The binding site on the CBM6 domain of endo-1,4-beta-xylanase Z from Acetivibrio thermocellus posed a mixed chemical problem. Its strands and loops placed aromatic rings and aliphatic side chains among charged groups and exposed backbone. A binder had to cover the greasy parts while replacing the hydrogen bonds that the polar parts would otherwise make with water. Every structure and binding effect described here was computed, and none was measured.

Target sequence: TRIEAEDYDGINSSSIEIIGVPPEGGRGIGYITSGDYLVYKSIDFGNGATSFKAKVANANTSNIELRLNGPNGTLIGTLSVKSTGDWNTYEEQTCSISKVTGINDLYLVFKGPVNIDWFTFG

Starting nanobody (VHH) sequence: EVQLVESGGGLVQPGGSLRLSCAASGFDFEFWAMSWVRQAPGKGLEWVATIRPRGLIIDYVDSVKGRFTISRDNAKKSLYLQMNSLRAEDTAVYYCAKAQNGKPGGSIDYRGQGTLVTVSS

Folding the sequences together gives this model.
């Protein structure tokens, strides 16, 4: 199931804002700098999630670390964000993750700029 | 259907002031960073100032710091530039711009028709 990036439960950043994303009326997260993180509490990974997909925009490249239950918690995967050409062009990008079951708090720990609309586990 | 309509330009003496306005429609103005850019006669486009969606973070080109103030009214979908202590080198067509969102200093996606500011004694 799709999780909207702007529906975070916690935030550690002095720069992040909820931003408009295409198509008009969409919302996402931008102004992300390295070291920022967002918290999504009580994510149900079910009987096992092994992939992460996010709708992202980035004129350059960056990394999103996926961690459980703390900003320095268990690292389950890293999305190596590839360029989408500019900051308004969004593409779905995917990475593998360590198998995760049950309810966990998810920390998206950013290692550089990226705009993110939504994400999902599969 | 994005529309940006600038107004408030005119002729002013050095040291004078002008206030530019930009009426925006056709997009969710309150969730987009907005900029003023200008083009002096015979010159390329120069970025002047940017204000982020909530209006709390603002950046200016060095040459206008302390003289110009960018502001926004999200309820009225309007962007403003208060220009004080104007100099001859501020003479330009000024454009309201919808920039790429979510990254400081983003490229312009859309701009209006512009409003001419002439600073001349």
């Amino acid at each position: 199931t799709r999780i909207e990036a702007e529906d975070y439960d916690g935030i550690n950043s002095s720069s992040i804002e909820i931003i408009g994303v295409p198509p008009e009326g969409g919302r996402g997260i931008g102004y992300i700098t390295s070291g920022d993180y967002l918290v999504y509490k009580s994510i149900d990974f079910g009987n096992g999630a092994t992939s992460f997909k996010a709708k992202v925009a980035n004129a350059n490249t960056s990394n999103i670390e996926l961690r459980l239950n703390g900003p320095n918690g268990t690292l389950i995967g890293t999305l190596s964000v590839k360029s989408t050409g500019d900051w308004n062009t969004y593409e779905e990008q995917t990475c593998s993750i360590s198998k995760v079951t049950g309810i966990n708090d998810l920390y998206l720990v950013f290692k550089g700029p990226v705009n993110i609309d939504w994400f999902t586990f599969g | 259907e994005v529309q940006l309509v600038e107004s408030g330009g005119g002729l002013v003496q050095p040291g004078g002031s002008l206030r530019l306005s930009c009426a925006a429609s056709g997009f969710d103005f309150e969730f987009w960073a907005m900029s003023w850019v200008r083009q002096a006669p015979g010159k390329g486009l120069e970025w002047v100032a940017t204000i982020r969606p909530r209006g709390l973070i603002i950046d200016y080109v060095d040459s206008v710091k302390g003289r110009f103030t960018i502001s926004r009214d999200n309820a009225k979908k309007s962007l403003y530039l208060q220009m004080n202590s104007l100099r001859a080198e501020d003479t330009a067509v000024y454009y309201c711009a919808k920039a790429q969102n979510g990254k400081p200093g983003g490229s312009i996606d859309y701009r209006g028709q512009g409003t001419l500011v002439t600073v001349s004694s």

Numbering ran sequentially along each chain, without an antibody scheme. All swaps were in the binder's three recognition loops, CDR1 to CDR3. Each mutant was built on and compared with the baseline, the best design up to that point.

## Mutant 1: CDR1 aromatics

In p.Phe31Ile + p.Trp32Ser + p.Asp109Ser, two rings and a carboxylate were replaced. Binder Phe31 had rested on target Ile18, Ile19 and Arg27, binder Trp32 on target Gly20 and Asn88, and binder Asp109 had hydrogen-bonded to that same Asn88. Computed binding went down sharply. No reliable pose emerged, so lost aromatic packing was only a plausible cause.

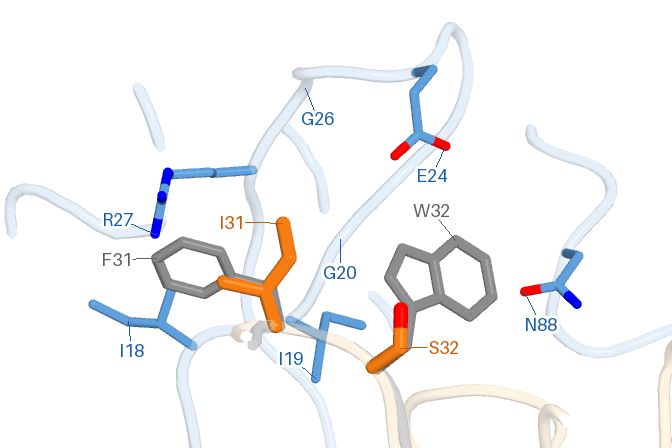
The p.Phe31Ile + p.Trp32Ser swaps with target Ile18, Ile19, Arg27 and Asn88, showing old side chains in gray, new ones in orange and target residues in blue. Dashes in these pictures mark polar contacts in a single prediction; only those that persist from model to model count as bonds in the text.

## Mutant 2: one swap per loop

Before p.Ala33Phe + p.Ile57Asp + p.Lys103Leu, binder Ala33 and Ile57 had only grazed target Tyr31 and Ser14, respectively, while binder Lys103 lay against target Trp87. The combination was predicted to impair binding severely. The complex was too uncertain for contacts to explain why.

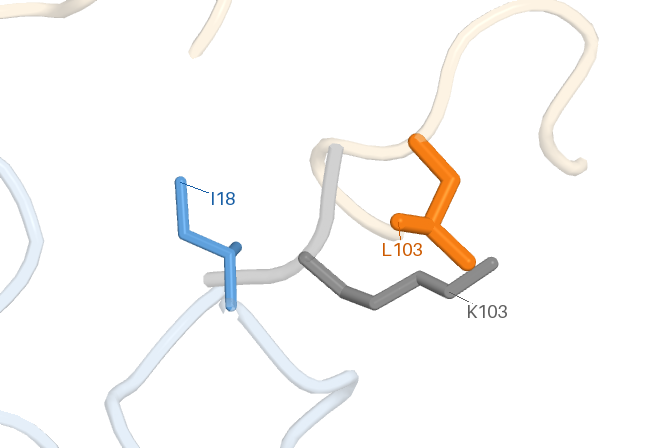
The p.Lys103Leu swap with target Ile18, the old binder overlaid on the new pose.

## Mutant 3: Arg52 and CDR3

The swaps were p.Arg52Ser + p.Asn101Ser + p.Gly102Pro + p.Pro104Gly. Binder Arg52 had formed a salt bridge with target Glu17 and a hydrogen bond to the target's Ser15 backbone. Binder Asn101 had hydrogen-bonded to target Gly20, Asn88 and Asn115, and binder Gly102 and Pro104 had met target Tyr31.

Computed binding went down. Binder Ser52 offered target Glu17 only a neutral hydrogen bond, and binder Ser101 leaned on target Trp87. Proline has no backbone NH, and binder Pro102 touched target Tyr31 without glycine's backbone bond. The thinner polar network probably contributed.

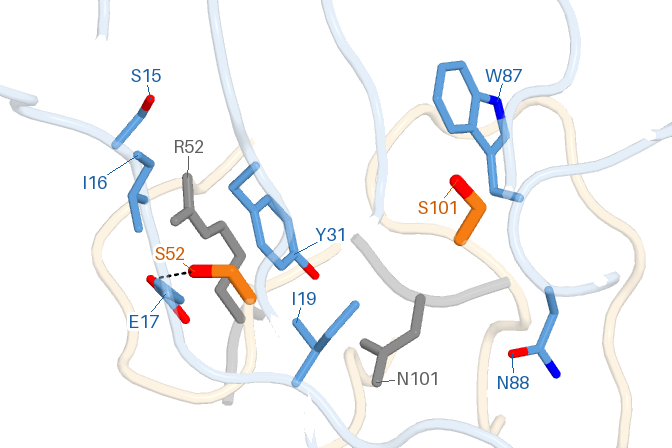
The p.Arg52Ser + p.Asn101Ser swaps with target Ser15, Glu17, Tyr31 and Trp87.

## Mutant 4: rings in CDR3

The pair p.Asn101Trp + p.Lys103Tyr replaced the amide bonded to target Gly20 and the lysine beside target Trp87. It was predicted to impair binding. Binder Trp101 found target Tyr31, and binder Tyr103 reached target Thr33 and Pro113, but the salt bridges to target Glu17 and Arg27 disappeared. The added bulk may have shifted the whole binder.

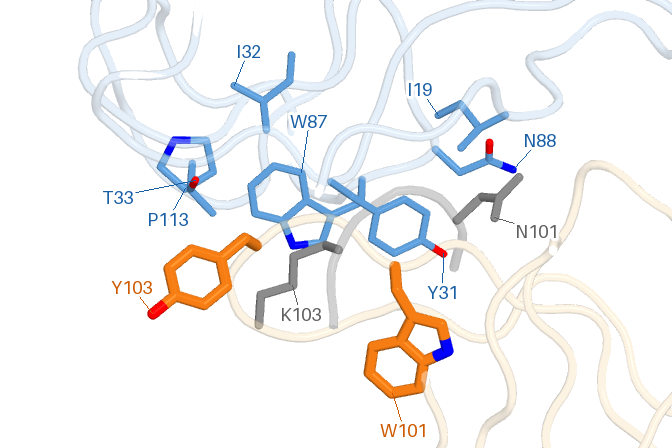
The p.Asn101Trp + p.Lys103Tyr swaps with target Tyr31, Thr33, Trp87 and Pro113.

## Mutant 5: across the interface

Next came p.Phe31Leu + p.Arg52Asn + p.Gln100Ala + p.Asn101Met. The old residues had engaged, in order, the target's isoleucine pair, Glu17, the Asp86 to Asn88 loop, and Gly20. Computed binding fell. Binder Leu31 no longer reached the isoleucines, Asn52 could not form a salt bridge, and Ala100 and Met101 lacked their predecessors' hydrogen bonds. Any of these losses could have mattered.

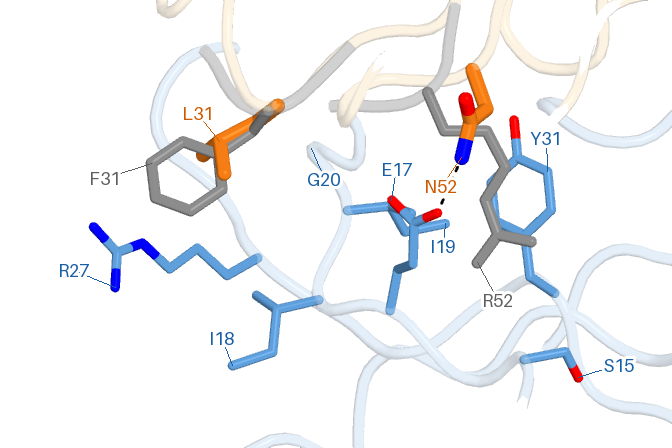
The p.Phe31Leu + p.Arg52Asn swaps with target Glu17, Ile18, Ile19 and Arg27.

## Mutant 6: polar replacements

With p.Phe31Thr + p.Arg54His + p.Gln100Arg, the ring over the target's isoleucines changed again. Binder Arg54 had bonded through its backbone to target Glu17, and binder Gln100 had bonded to the backbone of target Trp87. A large drop in computed binding followed. With no dependable structure, the cause remained open.

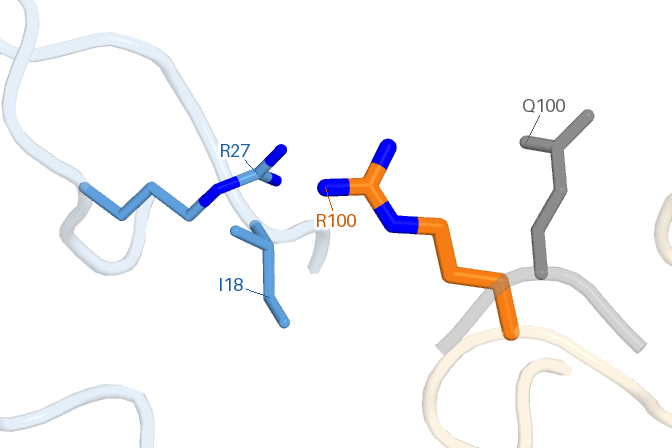
The p.Gln100Arg swap with target Ile18 and Arg27, the old binder overlaid on the new pose.

## Mutant 7: backbone partners

The set p.Phe31Asp + p.Asn101Leu + p.Gly102Tyr altered residues that had hydrogen-bonded to the target's backbone, the first two at Gly20 and the third at Tyr31. It was predicted to impair binding greatly, and the binder could not be placed with confidence. Burying a carboxylate against isoleucines would be costly, although that swap was not tested alone.

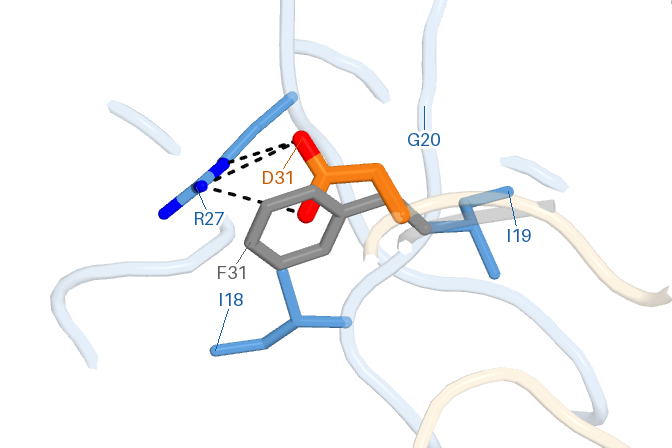
The p.Phe31Asp swap with target Ile18, Ile19, Gly20 and Arg27.

## Mutant 8: Asp28 and Pro53

Here the swaps were p.Asp28Thr + p.Pro53Tyr. Binder Asp28 had formed a salt bridge with target Arg27 while sitting near the like charge of target Glu24, and binder Pro53 had touched target Tyr31. Computed binding went down steeply, leaving no trustworthy pose. A lost ion pair or crowding by the new ring may have outweighed any relief from repulsion.

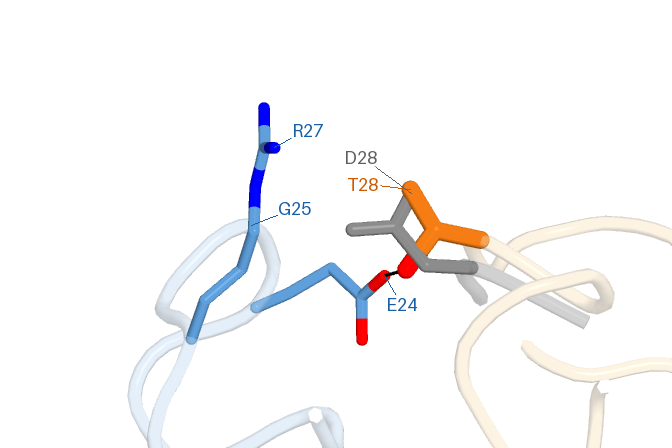
The p.Asp28Thr swap with target Glu24, Gly25 and Arg27.

## Mutant 9: a hydroxyl and two glycines

The next combination was p.Phe31Tyr + p.Gly55Leu + p.Pro104Gly. Binder Phe31 had covered target Ile18, Ile19 and Arg27, binder Gly55 had lacked a lasting partner, and binder Pro104 had leaned on target Tyr31. Computed binding went up greatly, and all three swaps entered the baseline.

Binder Tyr31 preserved the phenylalanine's contacts. Binder Leu55 settled against target Ser15 and Glu17 and made a backbone hydrogen bond to the latter, while binder Trp32 also reached target Val21. Target Tyr31 lost its packing with binder position 104 and its bond to binder Gly102. Broader CDR2 coverage was a likely benefit, but no single swap could be credited.

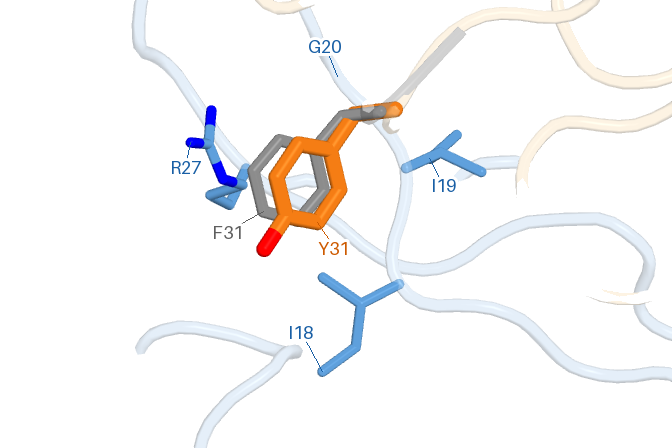
The binder's p.Phe31Tyr swap with target Ile18, Ile19, Gly20 and Arg27.

## Mutant 10: prolines in CDR3

Of the residues replaced in p.Leu56Gly + p.Ala99Glu + p.Lys103Pro + p.Gly105Pro, binder Lys103 had brushed target Trp87, and the others had made no consistent contact. The set was predicted to improve binding and was carried forward.

Binder Pro103 nestled against target Trp87 and Pro113, while the other new residues stayed unengaged and binder Asn101 lost its bond to target Gly20. Proline packs well on aromatic rings and restricts the backbone, so better fit or a stiffer loop may have helped.

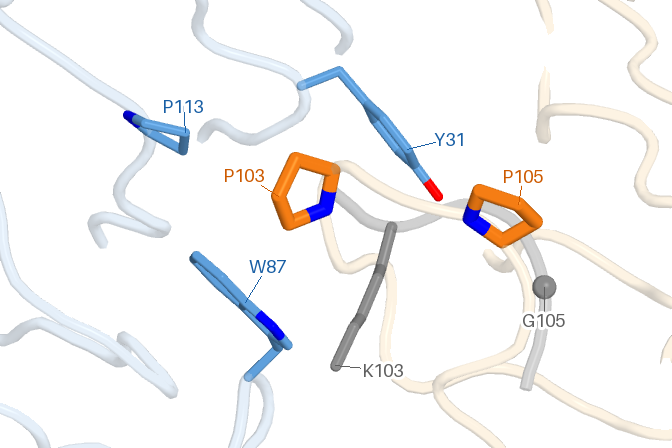
The p.Lys103Pro + p.Gly105Pro swaps with target Tyr31, Trp87 and Pro113, the old binder overlaid on the new pose.

## Mutant 11: charge and size

In p.Trp32Leu + p.Arg52Asp + p.Pro53Ala + p.Asn101Val, the outgoing tryptophan had covered target Gly20, Val21 and Asn88. Binder Arg52 and Pro53 had met target Glu17 and Tyr31, and binder Asn101 had by now hydrogen-bonded to that tyrosine. Computed binding dropped far below the baseline. No convincing pose was found, though repulsion between binder Asp52 and target Glu17 was a reasonable suspect.

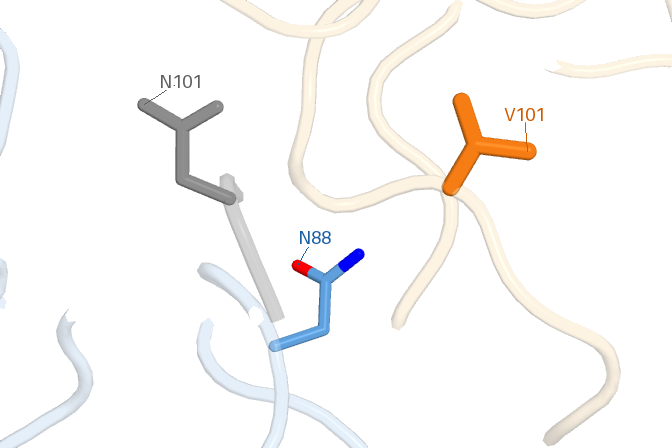
The p.Asn101Val swap with target Asn88, the old binder overlaid on the new pose.

## Mutant 12: moving an arginine

The swaps p.Tyr31Phe + p.Arg52Ser + p.Gly56Arg + p.Pro103Glu changed the ring on the target's isoleucines, the partner of target Glu17, an unengaged glycine, and the proline on target Trp87 and Pro113. Together they were predicted to impair binding.

Binder Phe31 kept the same contacts, and binder Arg56 reached target Ser15, Ile16 and Glu17. However, the new arginine did not restore the salt bridge, binder Leu55 left target Glu17, and binder Glu103 missed target Pro113. These losses apparently outweighed the gains.

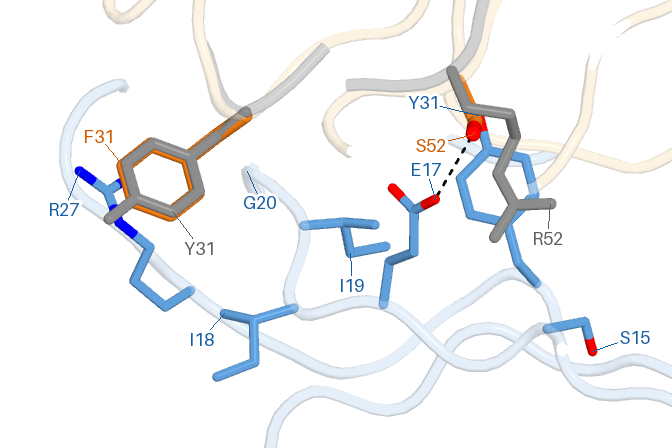
The p.Tyr31Phe + p.Arg52Ser swaps with target Glu17, Ile18, Ile19 and Tyr31.

## Mutant 13: hydrogen-bonding side chains

The residues exchanged in p.Arg52Tyr + p.Gln100His + p.Asn101Ile + p.Asp109Asn had made polar contacts with target Glu17, Trp87, Tyr31 and Asn88, respectively. Computed binding went down heavily. The pose was unreliable, but disturbing so many directional bonds together was a plausible cause.

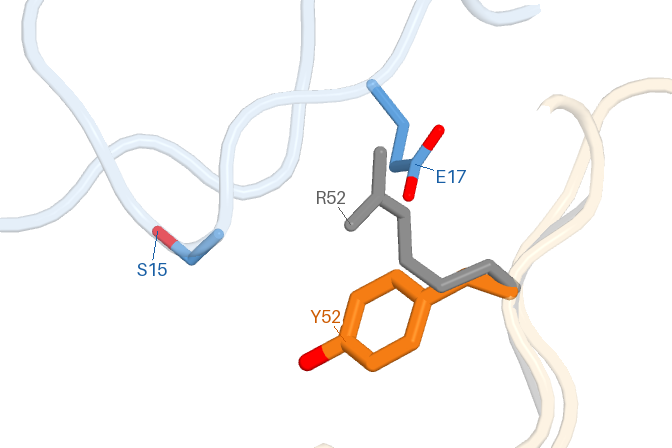
The p.Arg52Tyr swap with target Ser15 and Glu17, the old binder overlaid on the new pose.

## Mutant 14: smaller side chains

The pair p.Ala33Gly + p.Ile58Thr trimmed an alanine that had skimmed target Tyr31 and an isoleucine with no regular target partner. Computed binding went up slightly, and both swaps were kept. Contacts were essentially unchanged and did not explain the gain.

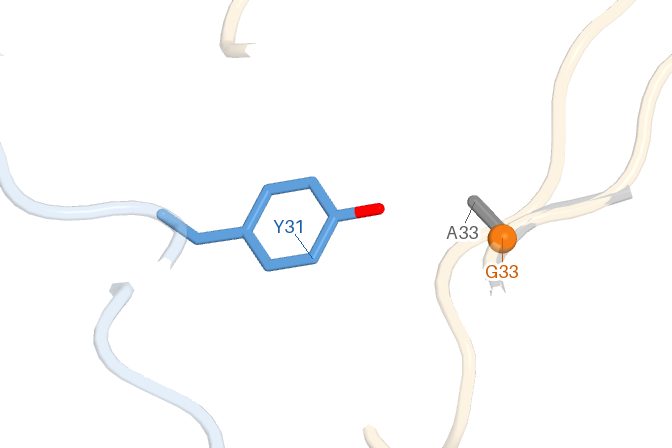
The p.Ala33Gly swap with target Tyr31.

## What the predictions favored

Mutant 14, which also carried the swaps of mutants 9 and 10, was the best design overall. Its interface was confidently modelled, and its computed binding was far above that of the start.

Final sequence: EVQLVESGGGLVQPGGSLRLSCAASGFDFEYWGMSWVRQAPGKGLEWVATIRPRLGITDYVDSVKGRFTISRDNAKKSLYLQMNSLRAEDTAVYYCAKEQNGPGPGSIDYRGQGTLVTVSS

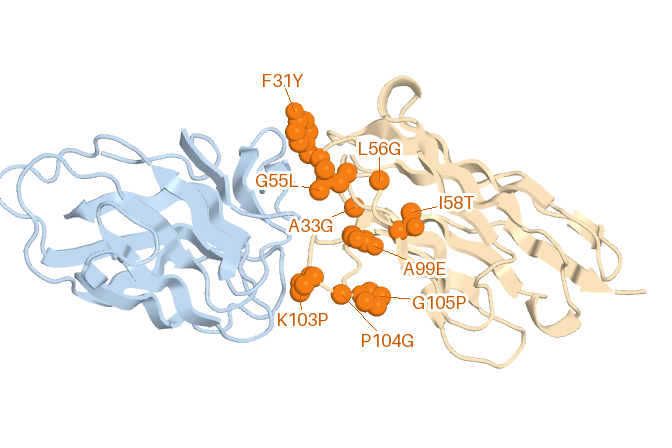
The final complex, with the target in pale blue, the binder in pale orange and side chains that differ from the start as orange spheres.

Because swaps always came in groups, preferences at single positions remained inferences. In CDR1, the predictions favored an aromatic ring at binder position 31 over target Ile18, Ile19 and Arg27, binder Trp32 across target Gly20, Val21 and Asn88, and binder Asp28 paired with target Arg27. In CDR2, they favored the long, positive Arg52 opposite target Glu17, with Pro53 and Leu55 packing nearby. In CDR3, they favored the hydrogen-bonding Gln100, Asn101 and Asp109, along with a compact Pro103 against target Trp87 and Pro113.

The changes to avoid were non-aromatic residues at binder positions 31 and 32 and replacements of binder Arg52, Gln100, Asn101 or Asp109, since every mutant containing one lost computed binding. The predictions favored keeping that aromatic and polar core while adding packing from neighboring positions that had made little contact.